Engineer: The target is calcium/calmodulin-dependent 3',5'-cyclic nucleotide phosphodiesterase 1A-like, from jawed vertebrates, possibly just one domain. Its site is mostly helical, mixing hydrophobic and polar residues.

Target sequence: MAGLTYPPAALSALKEVDHWSFDVFSFHEATGDHALKFLVYDLLNRYDLINRFRIPVQALVQFVEALESGYSKHRNPYHNLTHAADVTQTAHCLMLHTGLMHWLSELEILAMVFQGYTKNK

Starting 73-residue minibinder: SEIIRFLEELLSDENLDKISLPIARKILSKFEEDPPTDEEVALVIRLFRRTNPSEEVRKIFQKFLKDYAERKR

Analyst: Every structure and binding outcome here comes from computation, not experiment. Each variant is built on, and compared with, the best design so far.

Engineer: What does S12->I do in the binder's loop?

Analyst: Predicted binding is essentially unchanged. Neither serine nor isoleucine keeps a contact with the target, though contacts along binder helix 1 shuffle. S12 stays.

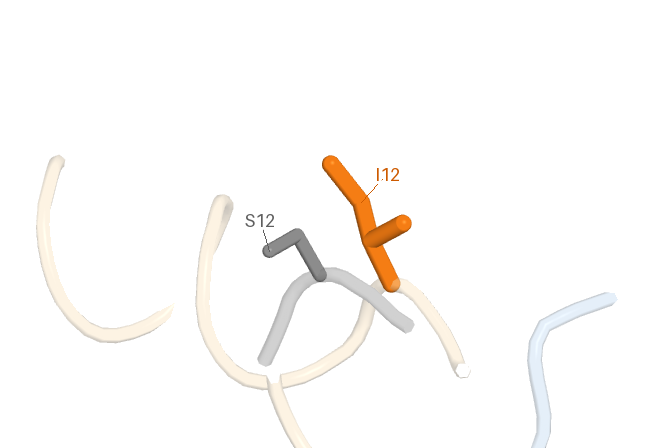
S12->I, with the old side chain gray and the new one orange; target residues, blue in other close-ups, are too distant to appear. These views use one predicted model apiece and draw its polar contacts as dashes; the text counts only contacts that most of the models share.

Engineer: And E39->I, in helix 3?

Analyst: It is predicted to impair binding. Glutamate only grazes the target's W20, and the variant cannot be placed reliably, so the contacts don't explain the loss. E39 stays.

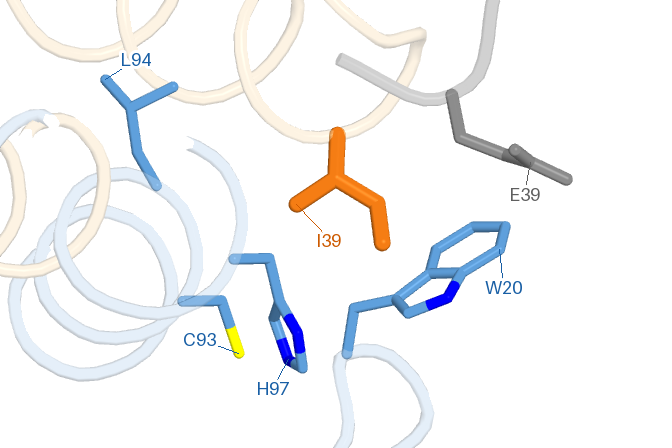
E39->I laid onto the earlier pose, with target W20, C93, L94 and H97.

Engineer: What about K30->G, in helix 2?

Analyst: That is expected to reduce affinity sharply. Lysine hydrogen-bonds to the backbone of target T98 and rests against T98 and W103. With glycine, no dependable binding arrangement emerges, plausibly because those contacts vanish and the helix loosens. Lysine is retained.

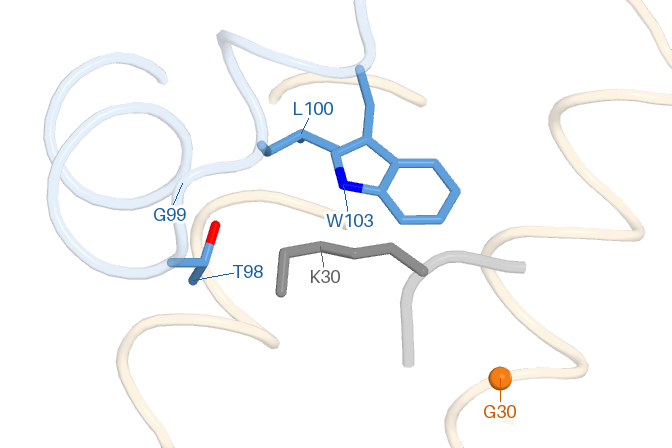
K30->G laid onto the earlier pose, with target T98, G99, L100 and W103.

Engineer: How does R46->I fare in helix 3?

Analyst: It is computed to be neutral, so R46 stays. Arginine forms a salt bridge with target D86 and hydrogen-bonds to T90 and the W20 backbone. Isoleucine keeps only the packing against T90, suggesting that these polar links add little net benefit.

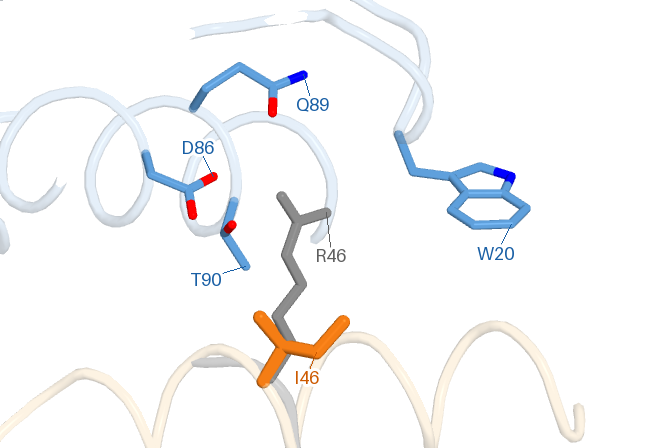
R46->I with target W20, D86, Q89 and T90.

Engineer: What happens with K30->L?

Analyst: Predicted binding is greatly reduced, and the substitution is dropped. The variant has no trustworthy placement. Leucine is bulky and suits helices, so the likelier problem, shared with glycine, is losing lysine's reach and its hydrogen bond to target T98.

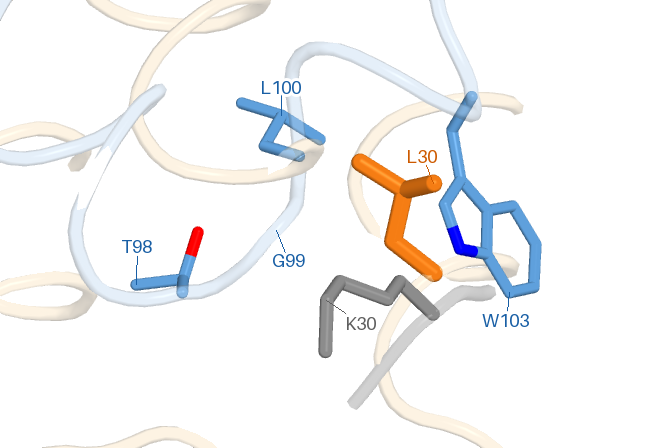
K30->L laid onto the earlier pose, with target T98, G99, L100 and W103.

Engineer: And L47->F, in helix 3?

Analyst: It is predicted to improve binding greatly. Leucine lies against target T90 and A91, whereas phenylalanine contacts A91, L94, M112 and Q115. The larger ring probably fills a mostly hydrophobic space that leucine leaves open. Nearby, binder A42 and L43 gain contact with target W20, while binder R46 loses its hydrogen bond there. This becomes the best design so far.

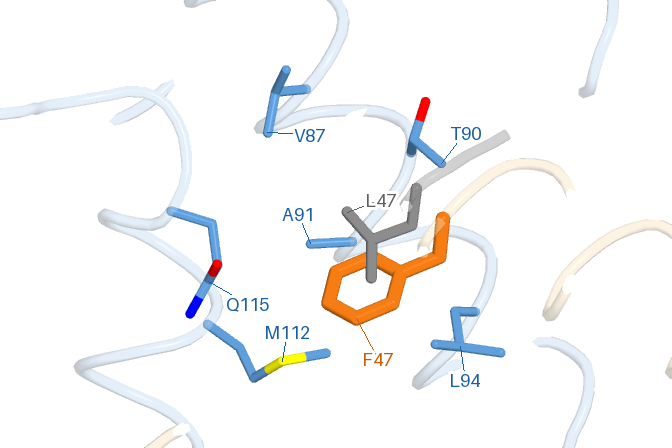
L47->F with target V87, T90, A91, L94, M112 and Q115.

Engineer: What does E40->D do in the same helix?

Analyst: Expected affinity stays about level. Both acids sit against target T98, so the shorter chain apparently suffices. E40 remains.

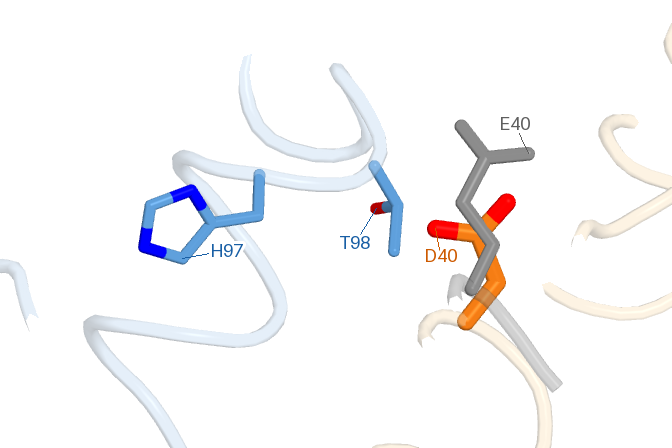
E40->D with target H97 and T98.

Engineer: How about I19->A, in helix 2?

Analyst: Predicted binding hardly changes. Isoleucine leans on target A111, which alanine only brushes, so that packing seems to contribute little. I19 is kept.

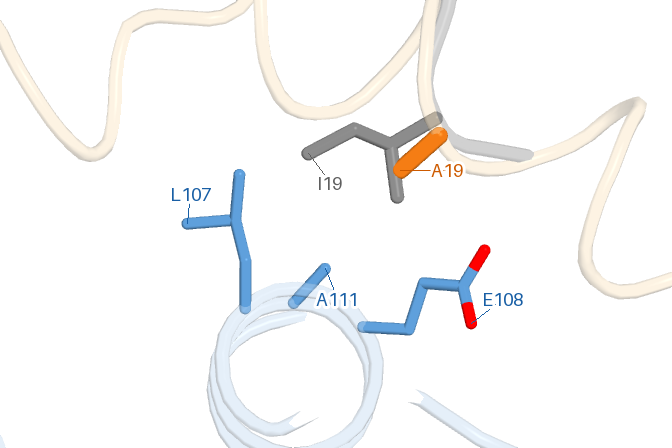
I19->A with target L107, E108 and A111.

Engineer: And P22->S, also in helix 2?

Analyst: This substitution is expected to enhance affinity. Proline scarcely reaches target E108, while serine hydrogen-bonds to it. A hydroxyl suits that carboxylate and may explain the gain, though removing proline could also ease the helix. The best design so far now carries S22 and F47.

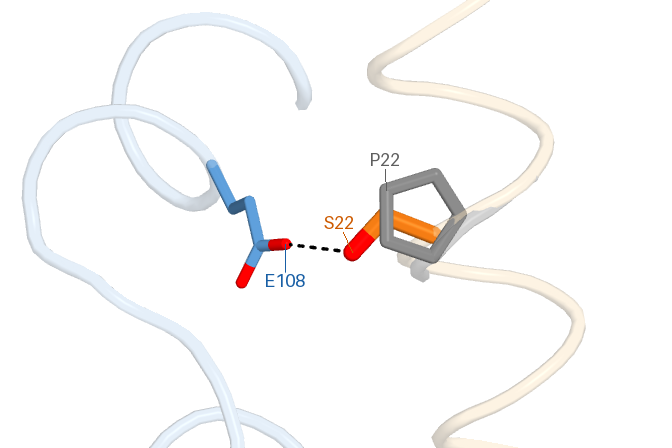
P22->S with target E108.

Engineer: What comes of I4->L, in helix 1?

Analyst: It is computed to make little difference. Isoleucine contacts target F63, and leucine contacts both F63 and A59. Either seems to suit this hydrophobic patch, and I4 stays.

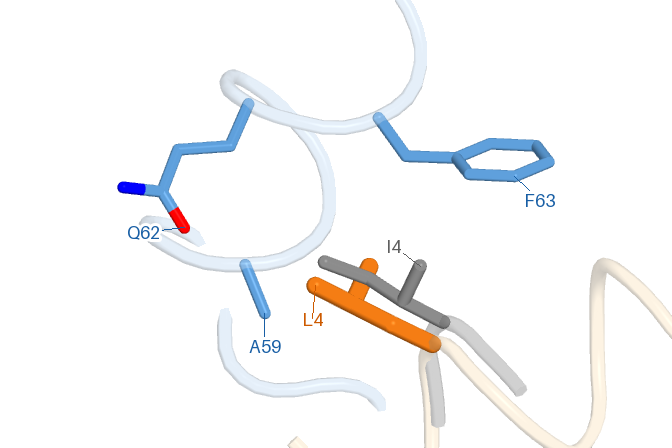
I4->L with target A59, Q62 and F63.

Engineer: What about T51->S?

Analyst: Predicted binding is about the same. In helix 3, threonine skims target V87 and Q115, and serine skims only Q115. The methyl group appears dispensable, but the substitution isn't adopted.

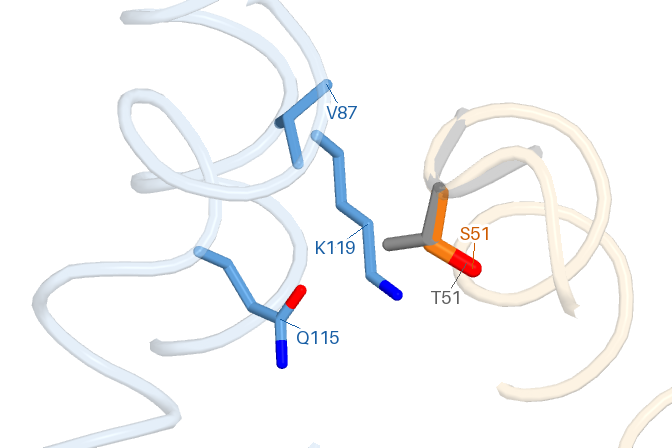
T51->S with target V87, Q115 and K119.

Engineer: How does A42->N fare in that helix?

Analyst: No real change in affinity is expected. Alanine is marginally in contact with target W20, and asparagine finds no lasting partner. Binder R50 gains a hydrogen bond to target T90 without evident benefit. A42 remains.

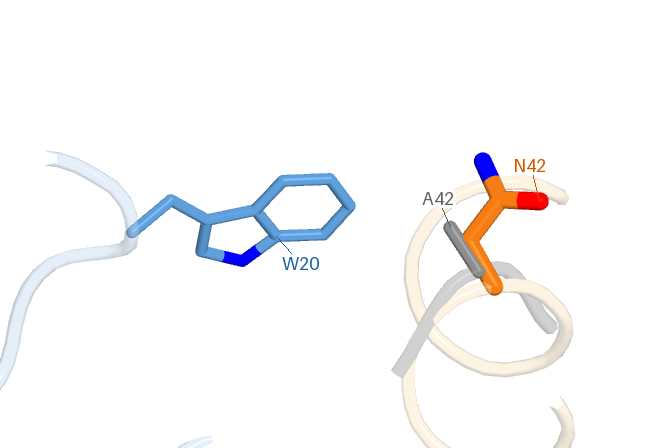
A42->N with target W20.

Engineer: And K26->Y, in helix 2?

Analyst: It is computed to be strongly unfavorable. Lysine hydrogen-bonds to the backbone of target W103, lies along L104 and E108, and forms a salt bridge with E108. Tyrosine retains only the L104 contact, and binder I23, K30 and E33 lose packing too. A neutral, rigid ring probably cannot replace a flexible, positively charged chain here. K26 stays.

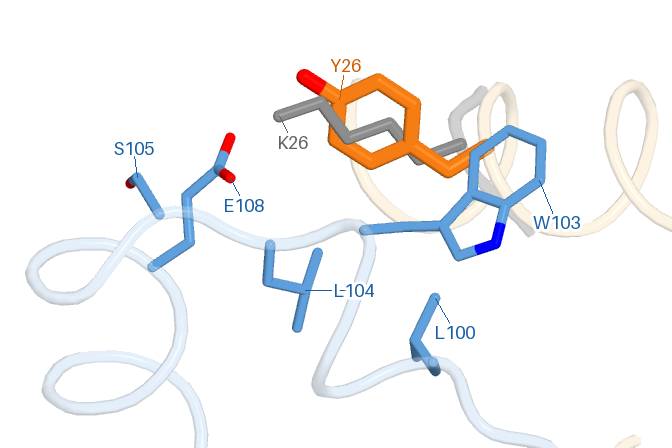
K26->Y with target L100, W103, L104, S105 and E108.

Engineer: What does I19->H do?

Analyst: Predicted binding holds steady. Isoleucine at this stage contacts target E108 and A111, while histidine contacts L107 and A111. Together with the alanine variant, this suggests a tolerant position. Isoleucine is retained.

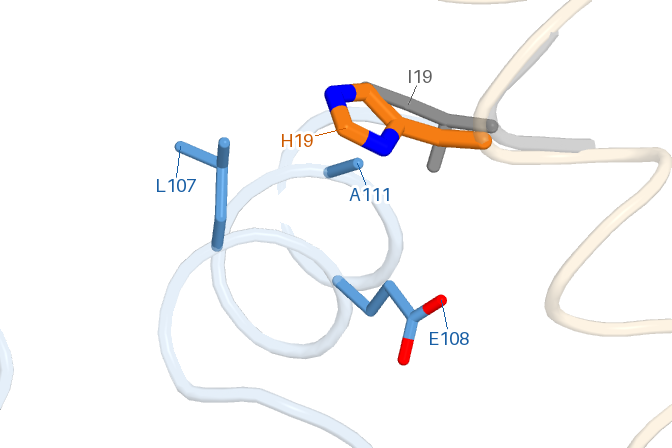
I19->H with target L107, E108 and A111.

Engineer: How about D13->E, early in helix 2?

Analyst: The computed effect is negligible. Neither acid holds a target contact in this design. Elsewhere, binder L11 meets target T118 and the backbone of binder T51 hydrogen-bonds to target K119, apparently adding little. D13 stays.

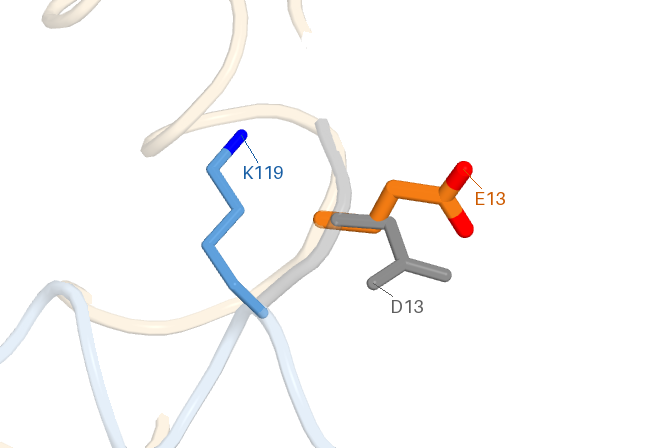
D13->E with target K119.

Engineer: And S29->D, further along?

Analyst: Affinity is expected to stay much the same. Both side chains merely graze target W103, so the added charge probably has little to act on. S29 remains.

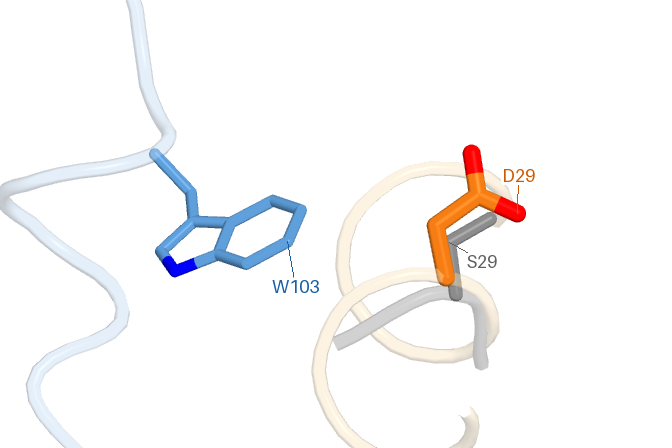
S29->D with target W103.

Engineer: What happens with F31->Y, in the same helix?

Analyst: Predicted binding is effectively unchanged. Phenylalanine rests on target T98, whereas tyrosine hardly reaches it, and binder E33 loses contact with target W103. Those contacts seem to count for little. F31 is kept.

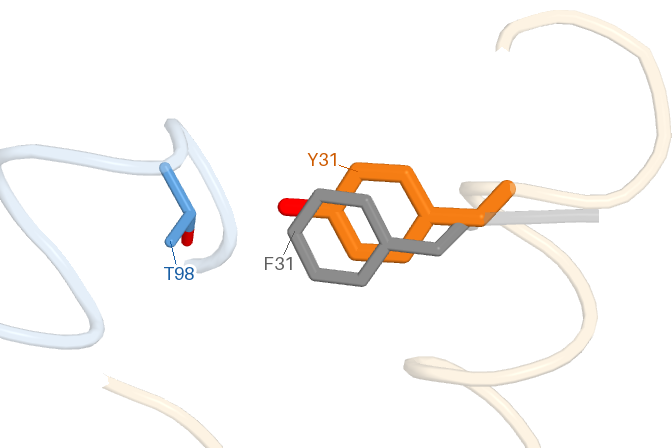
F31->Y with target T98.

Engineer: Which design is best overall?

Analyst: The one carrying L47->F and P22->S, which is predicted to bind far better than the start and has a confidently modelled interface.

Its sequence: SEIIRFLEELLSDENLDKISLSIARKILSKFEEDPPTDEEVALVIRFFRRTNPSEEVRKIFQKFLKDYAERKR

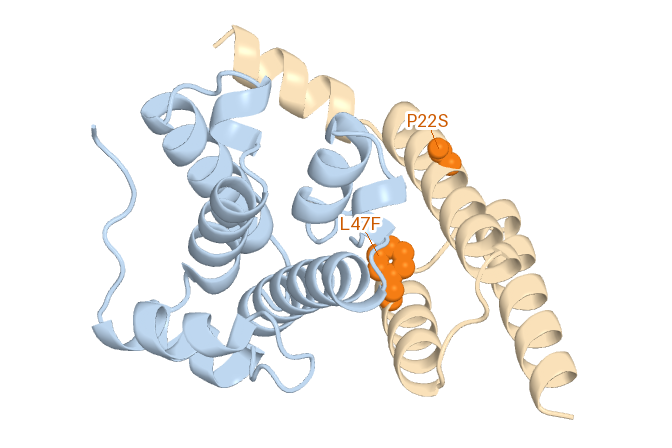
The final complex, with the target pale blue, the binder pale orange, and the substituted S22 and F47 side chains as orange spheres.

Engineer: So what does this target want from a binder?

Analyst: The predictions favor a large hydrophobic ring at binder position 47, against target A91, L94, M112 and Q115, and a small hydrogen-bond donor at 22, facing target E108. They favor lysines at 26 and 30, which reach the target backbone at W103 and T98 respectively, with K26 also pairing with target E108.

In the model, hydrophobic residues of binder helix 1 cover target F63, L107 and L110, although only position 4 is varied. Binder R46 and R50 pair with target D86, but isoleucine is tolerated at 46. The substitutions tried at 4, 12, 13, 19, 29, 31, 40, 42 and 51 also leave predicted binding about level. The predictions argue against tyrosine at 26, glycine or leucine at 30, and isoleucine at 39, even though E39 makes so little contact.